Target, a DUF3575 domain-containing protein from a Marinimicrobia bacterium (possibly one domain of it): MKRMIFIMALSLPVAQGQLIKLLPSWTTYSSKGLFDHRGGFSFYSVSKVRSLSEKRQLHLSAGSSLFIHSVTAGMRNDFDSPLSFFNRSYAVTSLALWALPTQTSESMNLRPVASVSLGLEKDLSEKTSLHMGLLIGGSVSGKGSGVDIYPVPTLSYVKRW
Starting binder, an antibody Fv with a heavy chain (HC) and a light chain (LC): VH: QVQLVQSGSEVKKPGASVTVSCKASGYTKDRDKMHWVRQAPGQGLEWIGWIFLNPGGENYGQKFEDRVSMTRETSISTAYMELRSLRSDDTAVYYCLTYHEFADGMYDYWGQGTLVTVSS VL: DIQMTQSPSTLSASVGDRVTITCRASQTIGNYLAWYQQKPGKAPNILIYKASNINNGVPARFSGGGSGTEFTLTISGLQPDDFATYYCQQDYGRKLTFGQGTKVEIK

This is the structural model for those sequences.
């Protein structure tokens, strides 16, 4: 019972539902593709975004890849694009909590991951955009003294709801 | 499609204030600015300022800084422009404007215009 | 504020003519310049963006050029529908400014 409740609390639909309920005034985005730019190492995510200024945003996200579920909080800063095709460039700093399955599949290993993402955004329509770039995450190994580094490319299709 | 709908025409006396509203329907990009532009009869376009609909924040033309205020009500996607201490040379059509580049081109959306007449 | 100066203020031309309108910025603005067309009684619309990109639905006879501080709008083979007022507009700084306009009239 307690382990199933813990697993259900970390399940992707539950986490996404809580984000929507707790932040009704924040803007909802979904993302799909390769890893998204928000720092969760997700192929699919739902995010709540609040604009702090014309160039700065906060986000809370819940997403998943093949074997990682994550919740992520981060800040995005926008800049002029160095390439004319793209509307803007961005830098994202974030802190994610990864949930990794155990051998028993009755529980999840939790791992905090800090990350930086750099990339370019092209607006496709009023509600949709393409993001592409690089994400580098880092985490302290469990009982070890080292730091694990997770570099990945980012490419995602992002929709505003 | 995005539409910008403005409040109706107004007649004001010198020294009064006017507030023009601009409602965006059909969804505006989250981080875009709403600009206000006016055009006096027979004259060119004059930029007044912009407001960021979400989260807010504004910037005014130097000519208008002392007399203009821009606000918004995000829940109904509406921007407001107040011009104070009106004088006869403020007689103009006032437009709201937003624009954005997408992969298939630039899109500009203009309100229908609001005529403000200042006469004694 | 960045000042935008257009020349000429008025231009008389005949159908078929090639016309050129010049816009000068008081400081460099890169390619952050747009050209608008306005017909009487109507709101303006964008013809050219980023100095030289022709917008969708705009006839190929319109072209834009220049960068930095000097910009041009050229109409090759003027048509009756092209008699209108044209404005340049900079979007480089945090503040927008328009040129004073160029009225293209039938000769």
């Amino acid at each position: 019972m307690k382990r199933m409740i813990f697993i259900m609390a970390l399940s992707l639909p539950v986490a996404q539902g809580q984000l929507i309920k707790l932040l009704p005034s924040w803007t909802t985005y979904s993302s799909k593709g390769l890893f998204d730019h928000r720092g969760g190492f997700s192929f699919y995510s739902v995010s709540k975004v609040r604009s702090l200024s014309e160039k700065r945003q906060l986000h809370l996200s819940a997403g998943s890849s093949l074997f990682i579920h994550s919740v992520t909080a981060g800040m995005r800063n926008d800049f002029d694009s160095p390439l004319s095709f793209f509307n803007r460039s961005y830098a994202v700093t974030s802190l994610a909590l990864w949930a990794l399955p155990t051998q028993t599949s009755e529980s999840m290993n939790l791992r905090p991951v800090a990350s930086v993402s750099l990339g370019l955004e092209k607006d496709l329509s009023e509600k949709t955009s393409l993001h592409m770039g690089l994400l580098i995450g880092g985490s302290v190994s469990g009982k070890g003294s080292g730091v694990d580094i997770y570099p990945v490319p980012t490419l995602s299709y992002v929709k505003r709801w | 499609q995005v539409q910008l709908v403005q409040s109706g025409s107004e007649v004001k006396k010198p020294g009064a204030s006017v507030t023009v509203s601009c409602k965006a329907s059909g969804y505006t990009k989250d981080r875009d600015k709403m600009h206000w532009v006016r055009q006096a009869p027979g004259q060119g376009l004059e930029w007044i300022g912009w407001i960021f609909l979400n989260p807010g924040g504004e910037n005014y033309g130097q000519k208008f800084e002392d007399r203009v205020s821009m606000t918004r009500e995000t829940s109904i996607s509406t921007a407001y422009m107040e011009l104070r201490s009106l004088r006869s040379d403020d007689t103009a059509v006032y437009y709201c404007l937003t624009y954005h580049e997408f992969a298939d081109g630039m899109y500009d959306y203009w309100g229908q215009g609001t005529l403000v007449t200042v006469s004694s | 504020d960045i000042q935008m100066t257009q020349s000429p203020s008025t231009l008389s031309a005949s159908v078929g003519d090639r016309v050129t309108i010049t816009c000068r910025a008081s400081q460099t603005i890169g390619n952050y310049l747009a050209w608008y067309q306005q017909k009487p009684g109507k709101a303006p619309n964008i013809l050219i963006y980023k100095a030289s990109n022709i917008n969708n639905g705009v006839p190929a006879r319109f072209s834009g050029g220049g960068s930095g501080t000097e910009f041009t709008l050229t109409i090759s083979g003027l048509q009756p529908d092209d008699f209108a007022t044209y404005y340049c507009q900079q979007d480089y700084g945090r503040k927008l400014t328009f040129g004073q306009g160029t009225k293209v009239e039938i000769k």

All structures and effects on binding described here were computed from models, and none has been tested by experiment. Antibody residues were numbered sequentially along each chain. Each candidate was compared with the baseline, meaning the best design so far, and replaced it only if predicted to bind better.

The site lay mainly on target strands, with loop residues Glu54, Ser84, Phe85, Glu126 and Lys127 at its edges. It was polar and strongly charged, mixing acids (Asp78, Asp80, Glu121, Asp123) with bases (Arg76, Arg88, Lys122, Arg160). In the starting model, HC Arg31 paired with target Asp78 and Glu121, HC Glu101 with Lys122, HC Lys29 with Asp123, and LC Arg94 with Glu54. HC Phe102, in CDR-H3, lay against the stretch from Asp123 to Glu126.

**Candidate 1**

Three HC swaps were combined: Arg31 to Tyr and Lys33 to Tyr in CDR-H1, and Asn54 to His in CDR-H2. Arg31 formed salt bridges with target Asp78 and Glu121 and lay against Gln57, although Arg76 and Arg88 were close by. Lys33 had no steady target contact, and Asn54 only grazed Ser51. As for the triple swap, the binder was predicted to end up binding worse, so the baseline stood. The new side chains could not be placed reliably. Loss of the positive charge at position 31 may have contributed, since neutral Tyr cannot replace those salt bridges, but the three effects were not separated.

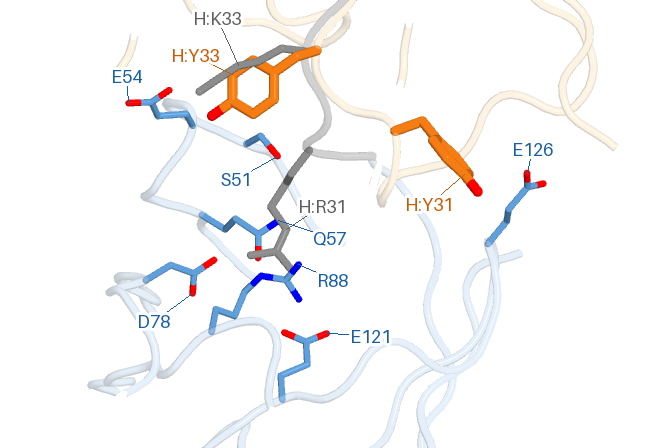
HC Arg31 to Tyr and Lys33 to Tyr near target Glu54, Gln57, Asp78 and Glu121, with the old side chains in gray, the new ones in orange and the target's residues in blue. Here and below, any dashes link polar atoms that lie close in one sampled model; the description keeps to bonds found in a majority of the models.

**Candidate 2**

Two CDR-H3 swaps were made: HC Glu101 to Thr and HC Ala103 to Met. Glu101 held target Lys122 in a salt bridge, and its backbone hydrogen-bonded to Asn87. Ala103 lay against Leu124 and shared a backbone-to-backbone hydrogen bond with Asp123. Scored as a pair, the swaps drew a predicted verdict of large loss, and the baseline was kept. The modelled interface was too uncertain to show new contacts. Thr carries no charge to pair with Lys122, a plausible part of the loss, though the share due to Met103 is unknown.

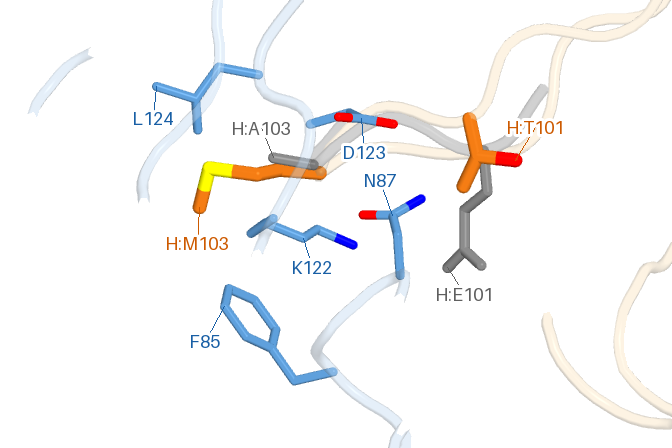
HC Glu101 to Thr and Ala103 to Met beside target Asn87, Lys122, Asp123 and Leu124.

**Candidate 3**

The HC swaps were Asp30 to Asn and Arg31 to Leu in CDR-H1, with Phe52 to Gly in CDR-H2. Asp30 made only slight contact with several target residues, including Thr27 and Arg160. Arg31 bridged Asp78 and Glu121, and Phe52 lay against Glu54. The triple variant, modelled in complex with the target, was seemingly a much weaker binder, and the baseline did not change. No dependable contacts emerged for the replacements. Together they removed two charges and an aromatic ring, which may explain the drop without showing which loss mattered most.

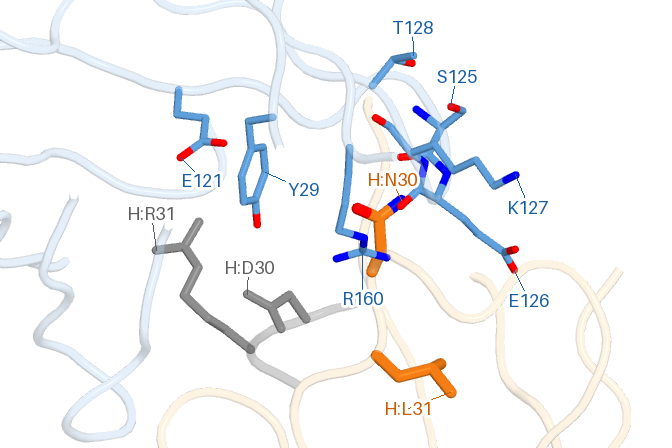
HC Asp30 to Asn and Arg31 to Leu, shown with target Tyr29, Glu121, Glu126 and Arg160.

**Candidate 4**

HC Pro55 to Ala, in CDR-H2, was paired with LC Arg94 to Phe, in CDR-L3. Pro55 rested against target Ser51, Leu52 and Ser53, while LC Arg94 formed a salt bridge with Glu54. Annotation for the pair: predicted to be strongly affinity-reducing, with the baseline retained. The model gave no trustworthy view of either new residue. Phe cannot offer Glu54 a positive charge, so losing that pairing is a reasonable suspect, but the HC swap could also have contributed.

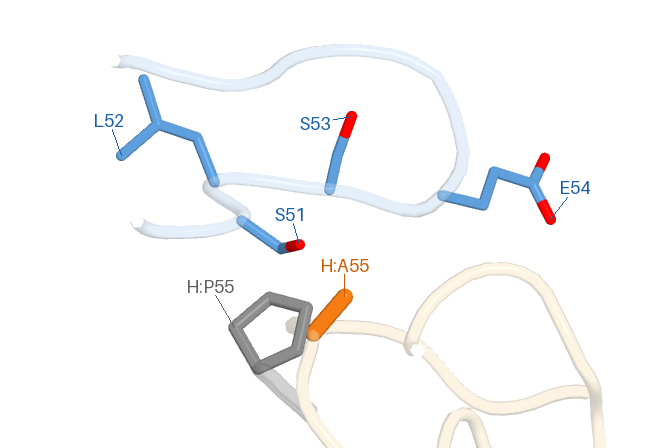
HC Pro55 to Ala near target Ser51, Leu52, Ser53 and Glu54.

**Candidate 5**

HC Arg31 to Leu was tried with HC Phe52 to Leu and HC Pro55 to Glu. The old residues were the Arg paired with target Asp78 and Glu121, the Phe against Glu54, and the Pro along Ser51 to Ser53. This combination appeared highly detrimental to binding in the prediction, and the baseline carried on. The placement of the new side chains was again unreliable. Swapping a positive charge for a neutral side chain and adding a negative one near Glu54 probably made the local electrostatics less favorable. The result does not judge Leu52 on its own.

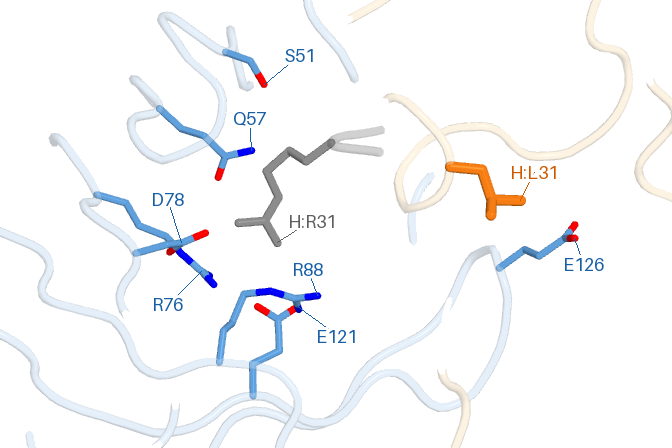
HC Arg31 to Leu among target Gln57, Arg76, Asp78, Arg88 and Glu121.

**Candidate 6**

Three HC swaps were joined: Tyr27 to His in CDR-H1, Pro55 to Met in CDR-H2 and Tyr109 to Asp in CDR-H3. Tyr27 made marginal contact with target Glu126, Pro55 lay on Ser51 to Ser53, and Tyr109 hydrogen-bonded to Glu126. As for these swaps, the binder was predicted to end up binding far worse, leaving the baseline in place. No firm contacts could be assigned afterwards. Asp109 would bring a negative charge towards Glu126, a likely source of repulsion, but the other two changes cannot be excluded.

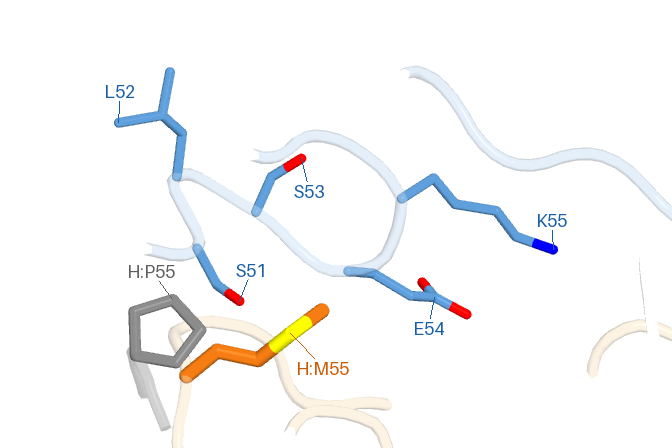
HC Pro55 to Met near target Ser51, Leu52, Ser53 and Glu54.

**Candidate 7**

HC Thr28 to Trp, in CDR-H1, accompanied HC Phe102 to Glu, in CDR-H3. The backbone of Thr28 hydrogen-bonded to target Arg160. Phe102 covered Asp123, Leu124, Ser125 and Glu126. Scored together, they received a predicted verdict of large loss, and the baseline remained. The modelled contacts were not dependable. Glu102 would place a negative charge near two target acids and give up a nonpolar surface, a probable handicap, while the effect of the bulky Trp was not isolated.

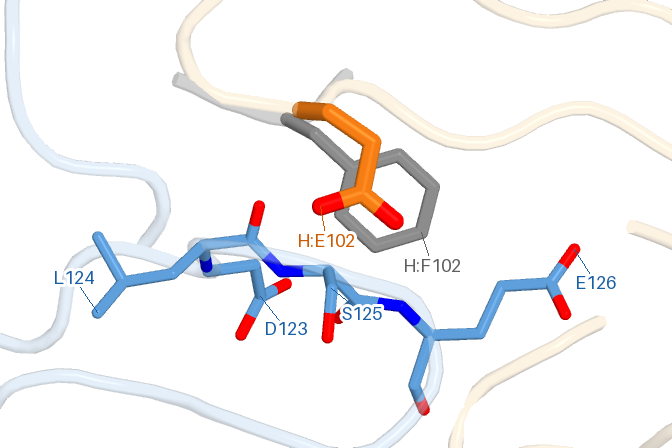
HC Phe102 to Glu facing target Asp123, Leu124, Ser125 and Glu126.

**Candidate 8**

HC Glu101 to His was combined with LC Arg94 to Tyr. Each old residue supplied a salt bridge: HC Glu101 with target Lys122, and LC Arg94 with Glu54. The double variant, modelled in complex with the target, was seemingly a far weaker binder, so the baseline was unchanged. Neither replacement settled into a credible position. Both swaps removed a charge opposite to that of its target partner, which may account for the loss, although their shares remain unresolved.

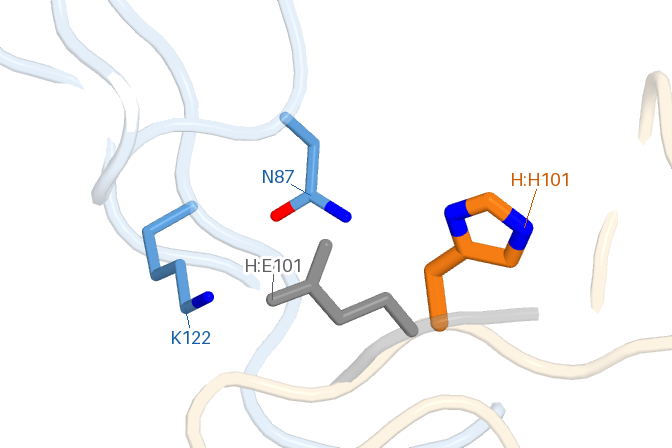
HC Glu101 to His beside target Asn87 and Lys122.

**Candidate 9**

HC Asp30 to Leu was joined with HC Phe102 to His. Asp30 touched target Thr27, Tyr29, Ser51, Gln57 and Arg160 only lightly, whereas Phe102 lay across Asp123 to Glu126. Annotation for this pair: predicted to be strongly affinity-reducing, and the baseline was kept. New contacts could not be read with confidence. Leu30 lacks the acid's charge near Arg160, and His102 is more polar than Phe; either difference could have hurt.

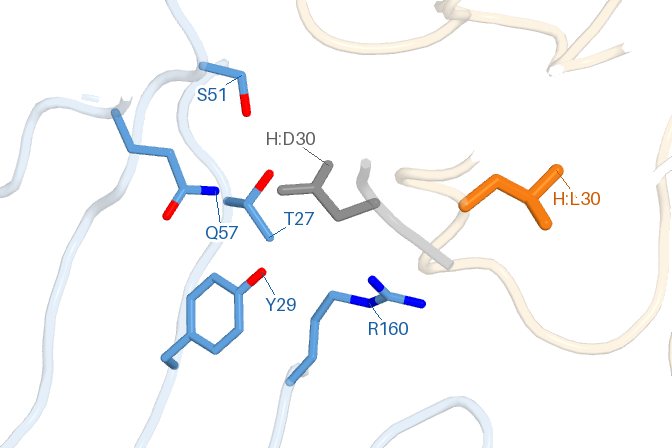
HC Asp30 to Leu near target Thr27, Tyr29, Gln57 and Arg160.

**Candidate 10**

HC Phe102 to Leu was made alone. The Phe ring lay against target Asp123, Leu124, Ser125 and Glu126. The swap appeared beneficial to binding in the prediction, and Leu102 was carried into a new baseline. Leu102 kept contact with Asp123, Ser125 and Glu126 but not Leu124. Elsewhere, HC Asp30 gained contact and a hydrogen bond with Thr27, and the hydrogen bond of HC His100 moved from Asp123 to Glu126. A smaller side chain that stayed nonpolar may have suited this surface better and allowed these shifts.

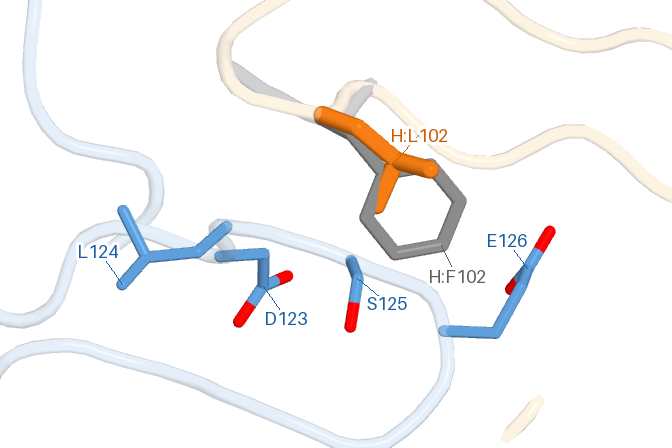
HC Phe102 to Leu against target Asp123, Leu124, Ser125 and Glu126.

**Candidate 11**

HC Pro55 to His was combined with HC Leu102 to His. Pro55 still lay on target Ser51, Leu52 and Ser53, and Leu102 on Asp123, Ser125 and Glu126. As for the two His swaps, the binder was predicted to end up binding far worse, so the Leu102 baseline stayed. The model offered no reliable new contacts. Replacing two nonpolar side chains with polar ones may have weakened the packing, but the result does not divide the blame.

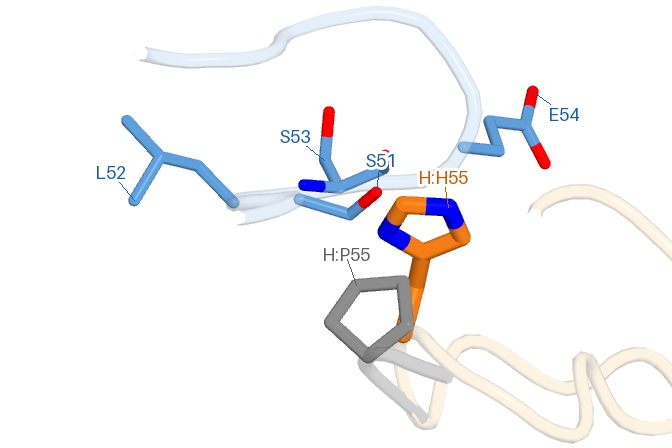
HC Pro55 to His near target Ser51, Leu52, Ser53 and Glu54.

**Candidate 12**

Three HC swaps came together: Lys29 to Tyr in CDR-H1, Pro55 to Ala in CDR-H2 and Ala103 to Ile in CDR-H3. Lys29 had a salt bridge with target Asp123, Pro55 touched Ser51 to Ser53, and Ala103 met Leu124 while sharing its backbone hydrogen bond with Asp123. Scored as a set, the swaps earned a predicted verdict of gain, and all three entered the baseline. Tyr29 hydrogen-bonded to Asp123 and also lay on Glu126. Ala55 kept only Ser51, while Ile103 reached Phe85, Lys122 and Leu124 and retained its backbone bond. LC Asn31 gained a hydrogen bond to Ser84, but HC Asp30 lost Thr27 and HC Tyr109 lost its hydrogen bond to Glu126. The larger nonpolar surface of Ile103 is one likely benefit, not an isolated one.

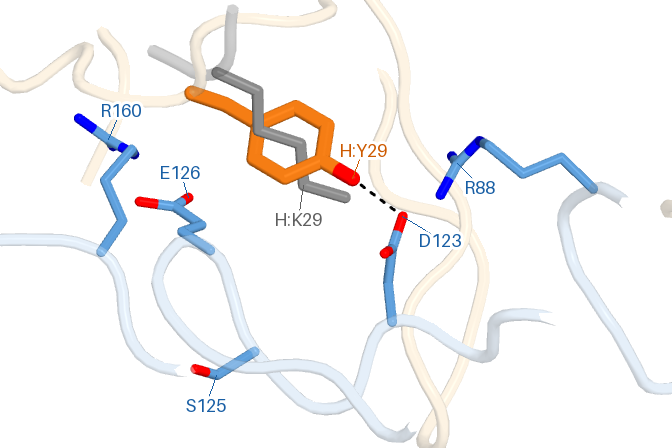
HC Lys29 to Tyr near target Asp123, Ser125, Glu126 and Arg160.

**Candidate 13**

HC Phe52 to Leu was paired with LC Tyr32 to Lys, in CDR-L1. Phe52 lay against target Ser51, Ser53 and Glu54, and the LC Tyr32 side chain hydrogen-bonded to the backbone of Ser81. The double variant, modelled in complex with the target, was seemingly a stronger binder, and both swaps joined the baseline. Leu52 kept Ser53 and Glu54, while LC Lys32 formed a salt bridge with Asp80. HC Lys33 gained one with Glu54, and HC Asp30 packed against Thr27 and Tyr29, although HC Tyr29 lost its hydrogen bond to Asp123. The added charge pairing probably helped, but the two swaps were not tested apart.

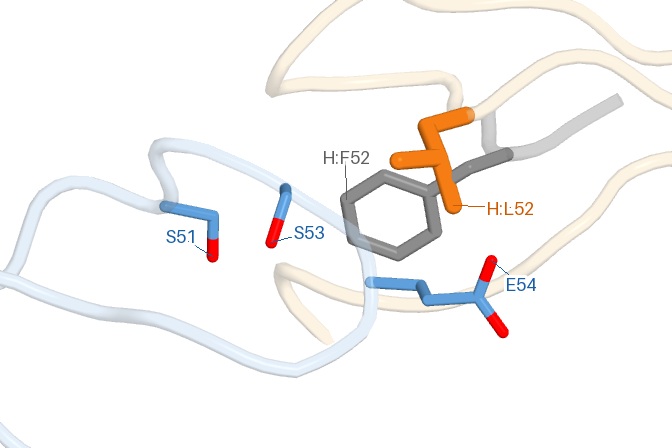
HC Phe52 to Leu beside target Ser51, Ser53 and Glu54.

**Candidate 14**

HC Glu101 to Tyr was made alone. Glu101 still paired with target Lys122 through its side chain and with Asn87 through a backbone hydrogen bond. Annotation for the swap: predicted to be strongly affinity-reducing, with the baseline preserved. Tyr101 kept the backbone bond to Asn87 but not the salt bridge. With no other swap present, the loss of negative charge opposite Lys122 is the most likely reason.

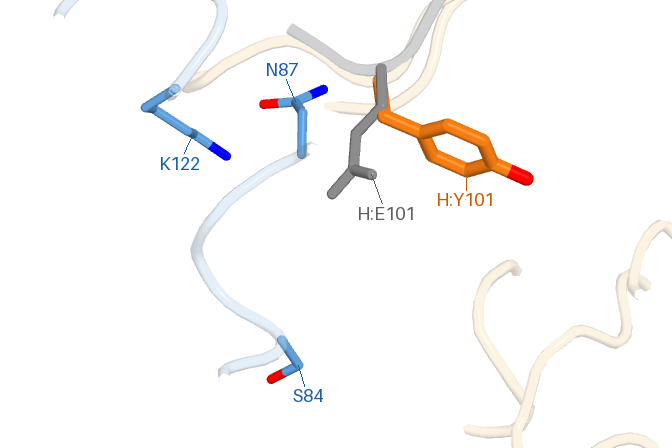
HC Glu101 to Tyr near target Ser84, Asn87 and Lys122.

**Candidate 15**

The HC swaps were Tyr27 to His, Asp30 to Leu and Tyr109 to Phe. In this baseline Tyr27 lay on target Glu126, Lys127 and Arg160. Asp30 packed on Thr27 and Tyr29, hydrogen-bonded to Tyr29 and bridged Arg160, while Tyr109 again hydrogen-bonded to Glu126. The combination appeared severely detrimental to binding in the prediction, and the baseline held. Its new contacts were too uncertain to interpret. Leu30 cannot pair with Arg160, and Phe109 lacks the hydroxyl of Tyr; both are plausible contributors.

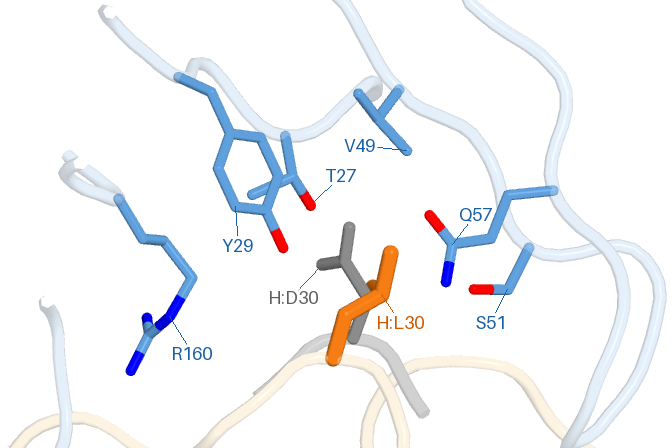
HC Asp30 to Leu near target Thr27, Tyr29, Ser51 and Arg160.

**Candidate 16**

HC Leu52 to Arg and HC Tyr109 to Lys were combined with LC Lys50 to Phe, in CDR-L2. Leu52 touched target Ser53 and Glu54, Tyr109 hydrogen-bonded to Glu126, and the LC Lys50 side chain hydrogen-bonded to the backbone of Ser84. As for this triple swap, the binder was predicted to end up binding far worse, and the baseline was not replaced. Arg52 did form a salt bridge with Glu54, but Lys109 had no steady partner and LC Phe50 only skimmed Ser84. The new charge pair apparently did not make up for the contacts lost elsewhere.

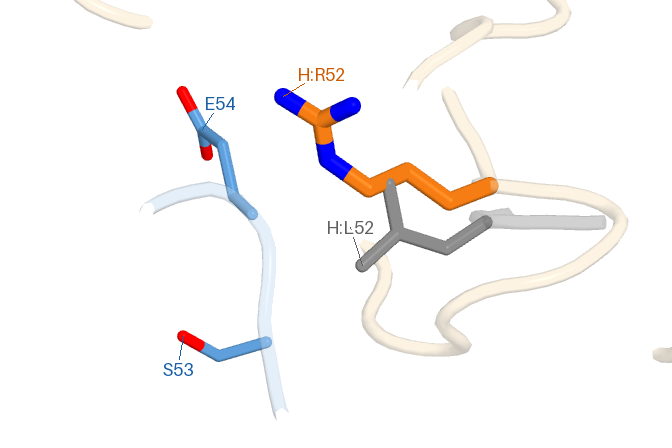
HC Leu52 to Arg beside target Ser53 and Glu54.

**Overall best and design lessons**

The best design was the baseline set by candidate 13, predicted to bind far better than the start. It carried HC Tyr29, Leu52, Ala55, Leu102 and Ile103, with LC Lys32: VH: QVQLVQSGSEVKKPGASVTVSCKASGYTYDRDKMHWVRQAPGQGLEWIGWILLNAGGENYGQKFEDRVSMTRETSISTAYMELRSLRSDDTAVYYCLTYHELIDGMYDYWGQGTLVTVSS VL: DIQMTQSPSTLSASVGDRVTITCRASQTIGNKLAWYQQKPGKAPNILIYKASNINNGVPARFSGGGSGTEFTLTISGLQPDDFATYYCQQDYGRKLTFGQGTKVEIK

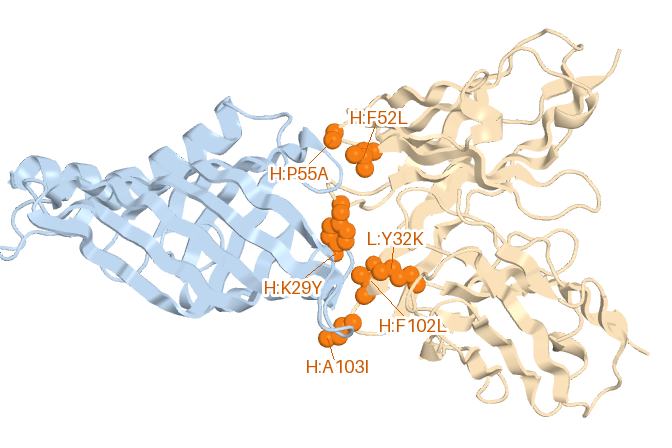
The whole final complex, with the target in pale blue, the binder in pale orange and the side chains that differ from the start as orange spheres.

The predictions favored a binder that matched this target's charges and kept compact nonpolar side chains between them. The clearest case was HC 101, which needed an acid for Lys122: Tyr alone was costly, and Thr and His fell in losing combinations. HC 102 favored Leu, the only swap there tested alone and predicted to help, whereas Glu and His appeared only in losing sets.

Other lessons are less certain because swaps were combined. Retaining Arg at HC 31 for Asp78 and Glu121, Asp at HC 30 for Arg160, and Arg at LC 94 for Glu54 was the safer course. LC Lys32, facing Asp80, belonged to a winning pair. Tyr was best kept at HC 109, beside Glu126, since Asp, Phe and Lys all featured in losses. HC 103 accepted Ile within a winning set, while Met appeared in a losing one. Leu at HC 52 and Ala at HC 55 each occurred in both winning and losing combinations, so their value seems to depend on context.

The main things to avoid were removing a charge that already had a partner, placing an acid near Asp123 or Glu126, and assuming that one new salt bridge, such as Arg52 with Glu54, would repay contacts lost elsewhere.